Interviewer: An aspartate in a target loop sits amid the binder's framework, CDR1 and CDR3 residues. The target is a lipocalin family protein from Alistipes finegoldii, and the binder is a nanobody, numbered sequentially along its chain.

Target: MKRFLRFAALLSALALLGACDDDMYVTPLEVTNNNIAGTWQLAEWNGAPLAEGSFVYIEFIRKDAKYVMYQNLDSFGTRKLTGRFVIDNDAELGAVIRGSYDYGAGDWAHRYIVTDFTETSMVWTAKDDRSDVQVFVRCDGIPDEVTGGKTEE

Starting binder: EVQLVESGGGLVQPGGSLRLSCAASGFTFSIAYMSWVRQAPGKGLEWIGEISTDGSTKYNPSLKSLVTISRDNSKNTLYLQMNSLRAEDTATYYCTAALPENPDTGVYLSYWGQGTTVTVSS

Backbone model:
């Protein structure tokens, strides 16, 4: 099912039919700390889904603009990453998210242009490498096996 | 700033060998866990393996016989040796660094290079 439909004529036809289900278009949202808050998982990187067993989960916490990430893309087991994020509004690029690591350990290697932002999905494109495209989808939470599991060798 | 720069990619014939390098800067290389990850066109990311700070390695079981990861801490360089290459090994190969930020909590810093492309074609 598509995340949203954006047809003025189609929307008029749906209103006239009155019996259409709630397969509604998904309204684009402003990219803000409030709207990005919650849990997201990486669904695609560079146009492809992750391999079976691979994951990236990130929770954005509005208070103090913090994040917690769990991922296993570069390791045998799960790695946890934490830090803070900032959403800037660039006059040319629109919304750009950037982040830092906790404990004075510096910044993310890339800043990401955020597009197609809705309640359920968003697209990140690395500002300095436009072929680096990541699709995130909102999820209800991080699975217990990811947060309660230990790093495996 | 942290930089990871992969090199050594290119066109290679089936059955050939290739060594990739990753030059690292902007962090203490000797305390980082270093890894290689690849993505074939239209496929998901595939973890190749990691090399810990003491030089011990772990590999993706499906690739273990084909690859060797090594590091030279005096040159801040990570290596991937690949042998008996096949068309299915065509991919972008990424160098990654994970630094333990707090070993008591398991929190890490994670850095990725931009990748180098390997094409295996006759």
């Amino acid at each position: 099912m598509k995340r949203f439909l954006r047809f003025a004529a189609l929307l008029s036809a749906l209103a006239l039919l009155g019996a259409c289900d709630d397969d509604m278009y998904v309204t684009p949202l402003e990219v803000t700390n409030n709207n990005i808050a919650g849990t997201w998982q990486l669904a695609e990187w560079n146009g492809a889904p992750l391999a079976e067993g691979s994951f990236v989960y990130i929770e954005f916490i509005r208070k103090d603009a913090k994040y917690v990430m769990y991922q296993n893309l570069d390791s045998f087991g799960t790695r946890k990453l934490t830090g803070r994020f900032v959403i800037d509004n660039d006059a040319e690029l629109g919304a750009v998210i950037r982040g830092s690591y906790d404990y004075g350990a510096g910044d993310w290697a890339h800043r990401y242009i955020v597009t197609d932002f809705t309640e359920t999905s968003m697209v990140w494109t690395a500002k300095d490498d436009r072929s680096d495209v990541q699709v995130f989808v909102r999820c209800d939470g991080i699975p217990d096996e990811v947060t309660g599991g230990k790093t495996e060798e | 700033e942290v930089q990871l720069v992969e090199s050594g990619g290119g066109l290679v014939q089936p059955g050939g060998s290739l060594r990739l390098s990753c030059a690292a800067s902007g962090f203490t290389f000797s305390i980082a866990y270093m890894s290689w990850v690849r993505q074939a066109p239209g496929k998901g990311l595939e973890w190749i393996g990691e090399i810990s700070t003491d030089g011990s390695t772990k590999y993706n079981p499906s690739l273990k016989s084909l690859v060797t990861i090594s590091r030279d801490n005096s040159k801040n360089t990570l290596y991937l040796q690949m042998n008996s290459l096949r068309a299915e090994d065509t991919a972008t190969y990424y160098c990654t660094a994970a630094l333990p930020e707090n070993p008591d909590t398991g929190v890490y810093l994670s850095y990725w290079g931009q990748g180098t492309t390997v094409t295996v074609s006759s």

Designer: Every structure and binding outcome here is a prediction from modelling, not a measurement.

Interviewer: Binder T96 rests against that aspartate, D74, and S110 hydrogen-bonds to it. N102 grazes target Y103, and V107 contacts target K80. What is the net effect of T96I, N102S, V107S and S110R?

Designer: A predicted loss in binding, with no reliable pose. Arginine may be too bulky beside D74 despite its complementary charge, but no mutation is isolated.

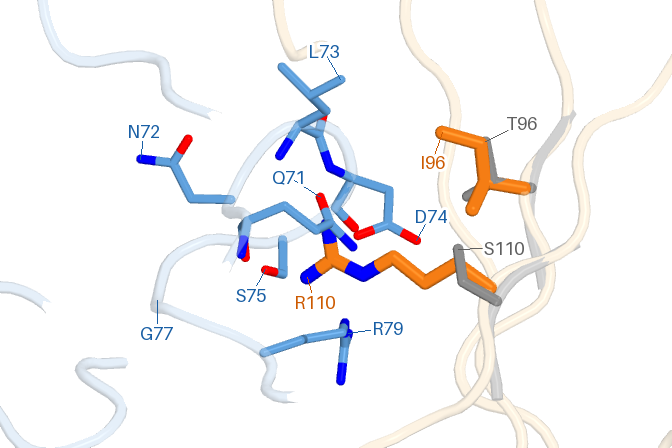
S110R and T96I overlaid on the baseline pose near target D74 and R79, with old side chains gray, new ones orange and target residues blue. These views use one predicted model apiece and draw its polar contacts as dashes; the text follows the consensus of the predictions, so the two can differ.

Interviewer: Binder A32 and P100 lack steady contacts, while N102 and S110 meet target Y103 and D74. Do A32P, P100G, N102D and S110D tend to improve or spoil binding?

Designer: They tend to spoil it in the prediction, leaving the placement uncertain. D110 could repel target D74, or the proline changes could reshape the loops.

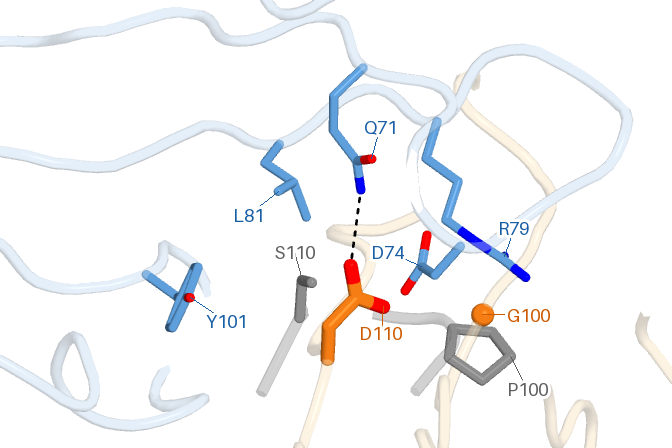
S110D and P100G, with target Q71, D74 and R79.

Interviewer: Binder K58, in CDR2, lies against target F76. Would K58N compromise the hold?

Designer: Yes, the predicted hold weakens. No dependable pose emerges, but asparagine may be too short to cover the ring.

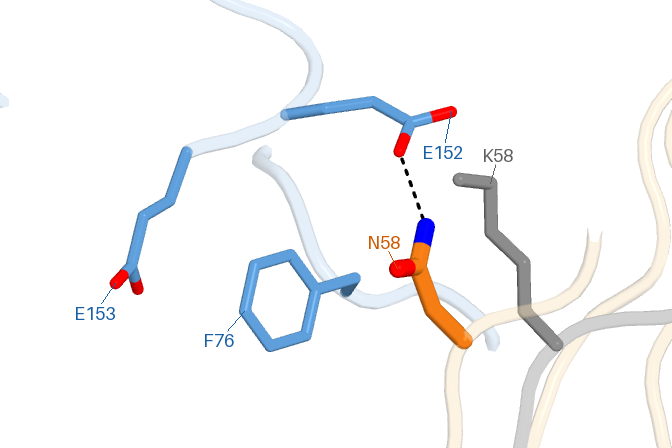
K58N beside target F76.

Interviewer: Binder S35, in CDR1, hydrogen-bonds to target D74's backbone. Does S35R improve or worsen binding?

Designer: It worsens predicted binding, and the contacts are unresolved. Arginine probably cannot fit where serine makes that close bond.

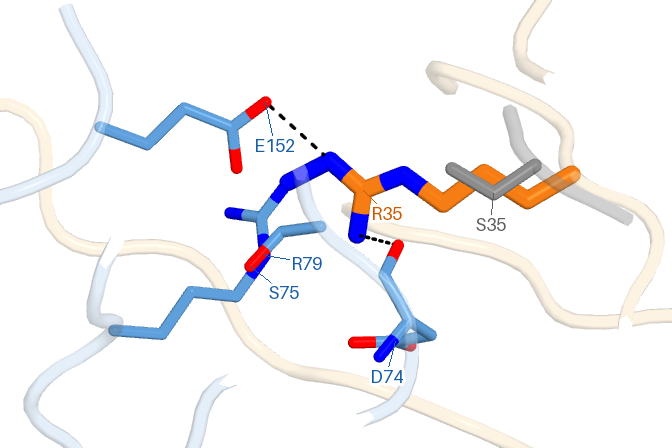
S35R near target D74, S75 and R79.

Interviewer: Binder E50, in CDR2, forms a salt bridge with target R79. What does E50I do on balance?

Designer: It gives a computed loss, without a trustworthy pose. Isoleucine cannot pair with arginine's charge, which is the likely cost.

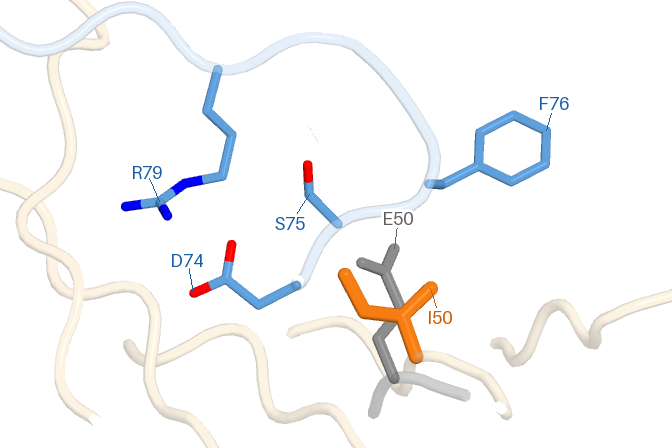
E50I near target S75 and R79.

Interviewer: Binder Y33 and Y111 brush target R79 and A105, respectively. S35 bonds to target D74, and L109 contacts target Y101 and A105. Do Y33F, S35T, L109F and Y111G help or spoil binding?

Designer: They are predicted to spoil it. Larger side chains at 35 and 109 might crowd the interface, though the model is too uncertain to tell.

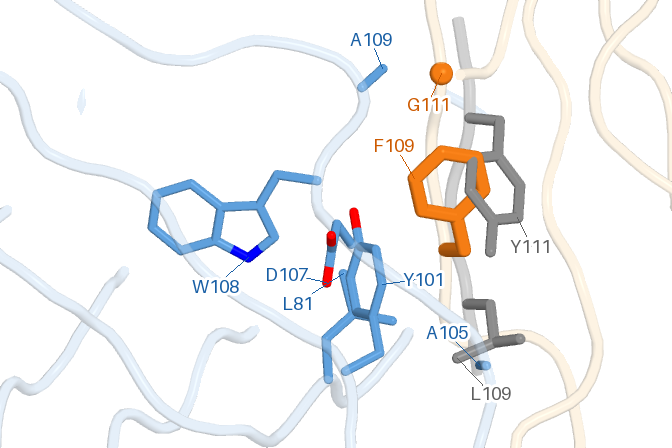
L109F and Y111G near target Y101 and A105.

Interviewer: Would K58E, replacing the lysine against target F76, loosen the hold?

Designer: Yes, that is the prediction, and the binder finds no clear placement. A negative charge may suit the aromatic ring less than lysine's positive one.

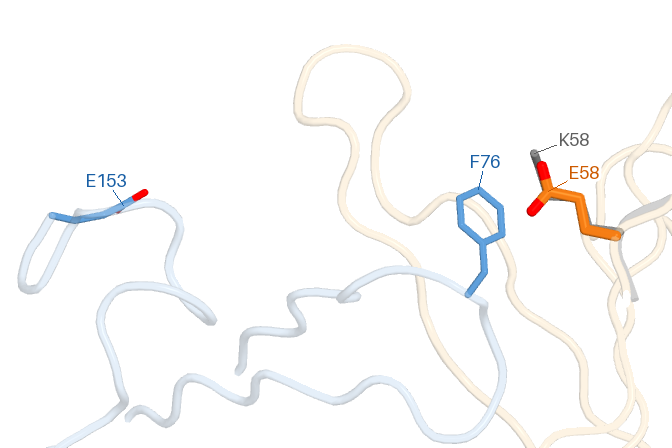
K58E with target F76 and E153.

Interviewer: Binder S35, K58 and V107 meet target D74, F76 and K80, respectively. E101 bonds to target D102's backbone and touches target Y103. Do S35Y, K58N, E101N and V107E improve or worsen binding?

Designer: They worsen modelled binding, with no reliable contacts to inspect. K58N is already unfavorable alone, and tyrosine may overfill position 35.

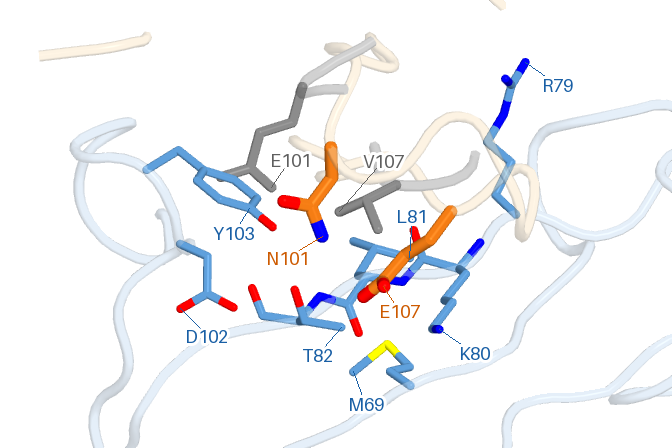
E101N and V107E overlaid on the baseline pose near target K80, D102 and Y103.

Interviewer: K58W puts an aromatic ring where lysine meets target F76. What is the net effect?

Designer: A predicted loss, with the pose unsettled. Since asparagine, glutamate and tryptophan all fare worse, I infer that lysine's combination of reach, flexibility and positive charge matters.

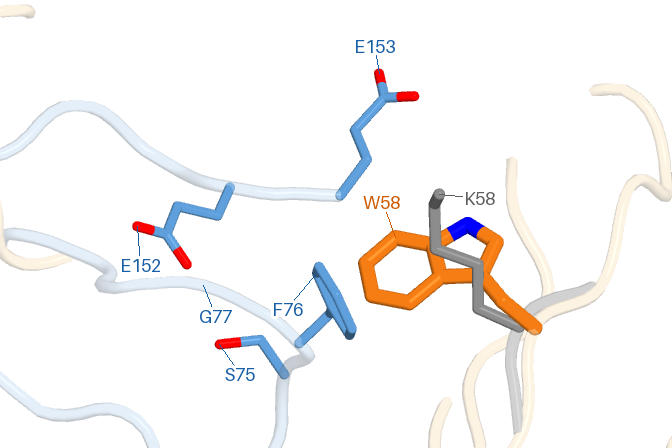
K58W overlaid on the baseline pose near target S75, F76 and G77.

Interviewer: Binder Y108 lies along target R79 and pairs backbones with target K80, which binder G106 skims. S35 meets target D74, and L109 meets target Y101 and A105. Do S35Y, G106Y, Y108Q and L109V tend to help or harm?

Designer: They tend to harm predicted binding, and no convincing pose results. Losing the ring against R79 may contribute, as may the added bulk at 35 and 106.

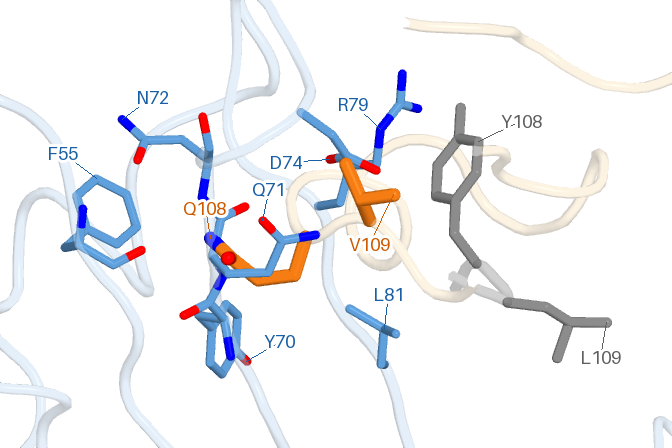
Y108Q and L109V overlaid on the baseline pose near target R79 and L81.

Interviewer: Target R79 pairs with binder E50, contacts A98 and lightly touches Y33, while binder S35 bonds to target D74. Would Y33I, S35Y, E50Y and A98R compromise the hold?

Designer: Yes, the computed hold weakens. The geometry is uncertain, but removing R79's acidic partner while adding a nearby positive charge plausibly hurts. The starting binder remains the baseline.

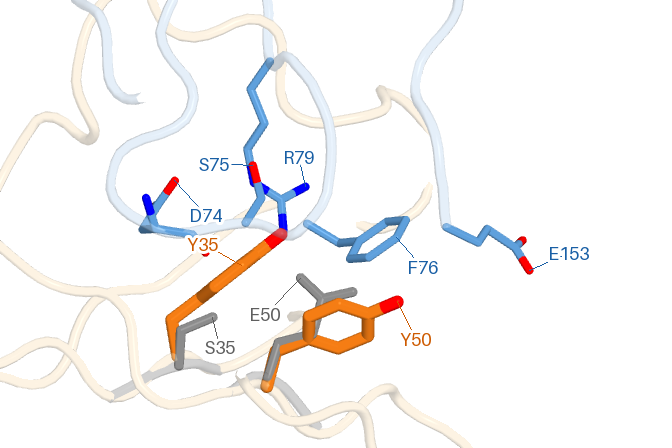
E50Y and S35Y overlaid on the baseline pose near target D74, S75 and R79.

Interviewer: Binder I31, in CDR1, has no persistent target contact. Can you tell me whether I31D improves or worsens binding?

Designer: It improves predicted binding, so this mutant becomes the baseline. The aspartate makes no steady contact either, so the contacts do not explain the gain.

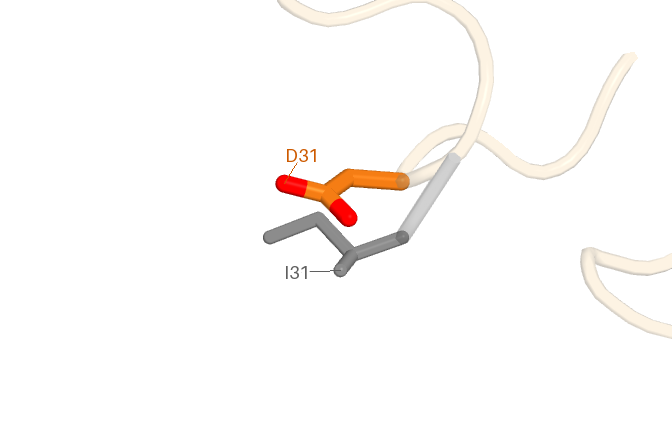
I31D, with no target residue close enough to draw.

Interviewer: Binder L109, in CDR3, sits against target Y101 and A105. What is the net effect of adding L109A?

Designer: A large predicted gain. Alanine keeps the Y101 contact and gives up A105. Binder E101 gains hydrogen bonds to the backbones of target Y103 and A105, and binder V107 regains its starting contact with target K80. The smaller side chain may let CDR3 settle closer. L109A joins I31D in the baseline.

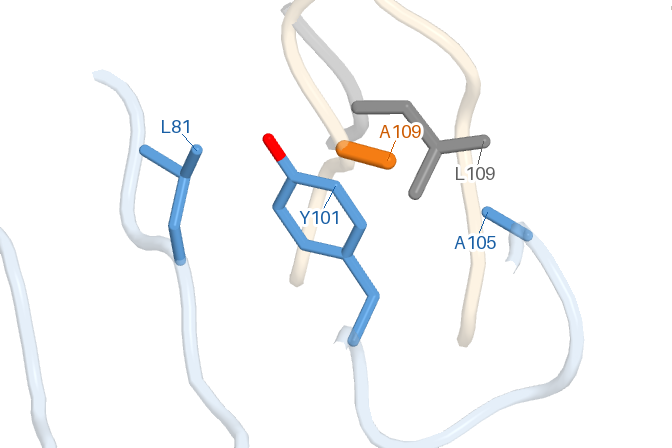
L109A near target L81, Y101 and A105.

Interviewer: Binder E101 now has those bonds and contacts target Y101, Y103 and A105. N102 touches target Y103, and L99 has no steady partner. S110 bonds to target D74 and, through its own backbone, target Y101. Do L99I, E101L, N102D and S110I tend to improve or spoil binding?

Designer: They tend to improve it in the prediction, and all enter the baseline. Binder I110 trades the D74 hydrogen bond for packing against target Q71, D74, R79 and L81, keeping its backbone bond. Binder L101 loses glutamate's bonds but lies against target Y103 and A105. Binder D102 still touches Y103, and I99 has no steady partner.

Elsewhere, binder E50 and T105 gain hydrogen bonds to target S75 and Y103, respectively, while binder Y111 loses one to target A105's backbone. Better packing may outweigh the lost bonds, but no single mutation can take the credit.

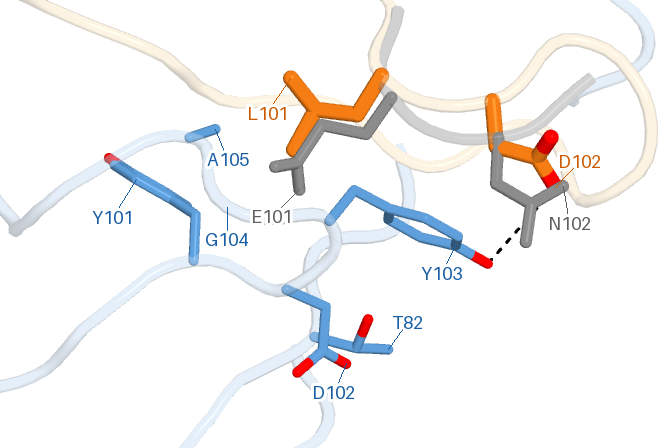
E101L and N102D near target Y101, Y103 and A105.

Interviewer: Binder I110 nestles among target Q71, D74, R79 and L81. Would I110L compromise the hold?

Designer: Unlikely; the predicted hold stays about the same, and the baseline keeps isoleucine. Leucine retains target Q71, D74 and the backbone bond to target Y101 but loses R79 and L81, suggesting those last contacts are dispensable here.

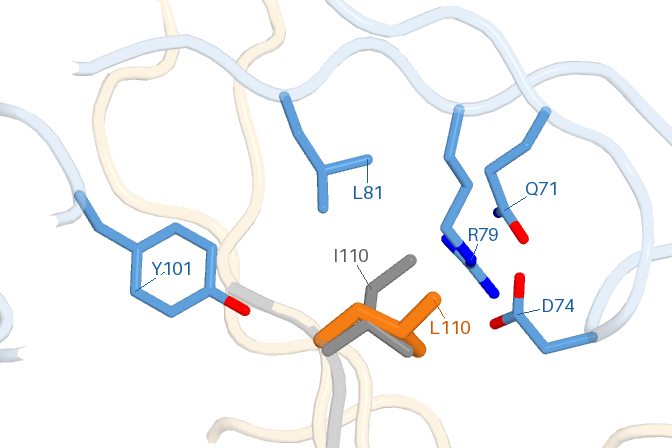
I110L among target Q71, D74, R79, L81 and Y101.

Interviewer: Which design is best overall?

Designer: The one carrying I31D, L99I, E101L, N102D, L109A and S110I. It is predicted to bind far better than the start, with a confidently modelled interface.

Final binder: EVQLVESGGGLVQPGGSLRLSCAASGFTFSDAYMSWVRQAPGKGLEWIGEISTDGSTKYNPSLKSLVTISRDNSKNTLYLQMNSLRAEDTATYYCTAAIPLDPDTGVYAIYWGQGTTVTVSS

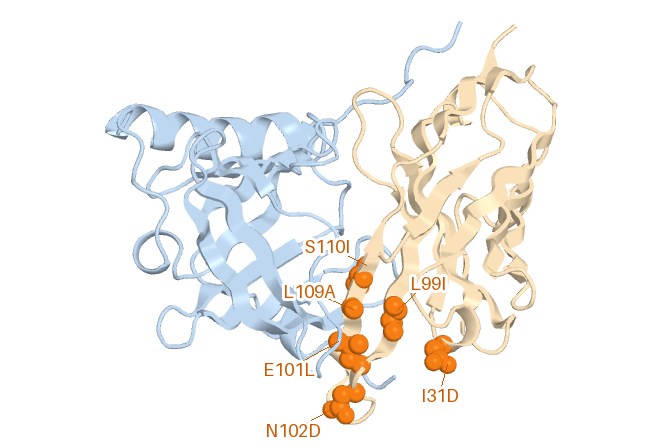
The final complex, with the target pale blue, the binder pale orange and side chains that differ from the start as orange spheres.

Interviewer: What does this target want from a binder?

Designer: Around the target stretch from D74 to R79, the predictions favor a small hydrogen-bonding S35, an acidic E50 for the salt bridge, and lysine at 58. Binder framework residues add support, with W47 on that loop, L45 and W112 on target L73, and Q39 bonding to target W45's backbone.

In CDR3, the favored design pairs Y108's backbone with target K80 and has a small alanine at 109, the clearest single gain. Isoleucine or leucine suits 110, while leucine at 101 is supported only in combination. Aspartate at 31 helps for unexplained reasons.

The predictions disfavor arginine at 35, isoleucine at 50, and asparagine, glutamate or tryptophan at 58. Charged residues at 110 also look risky, though they appear only alongside other mutations.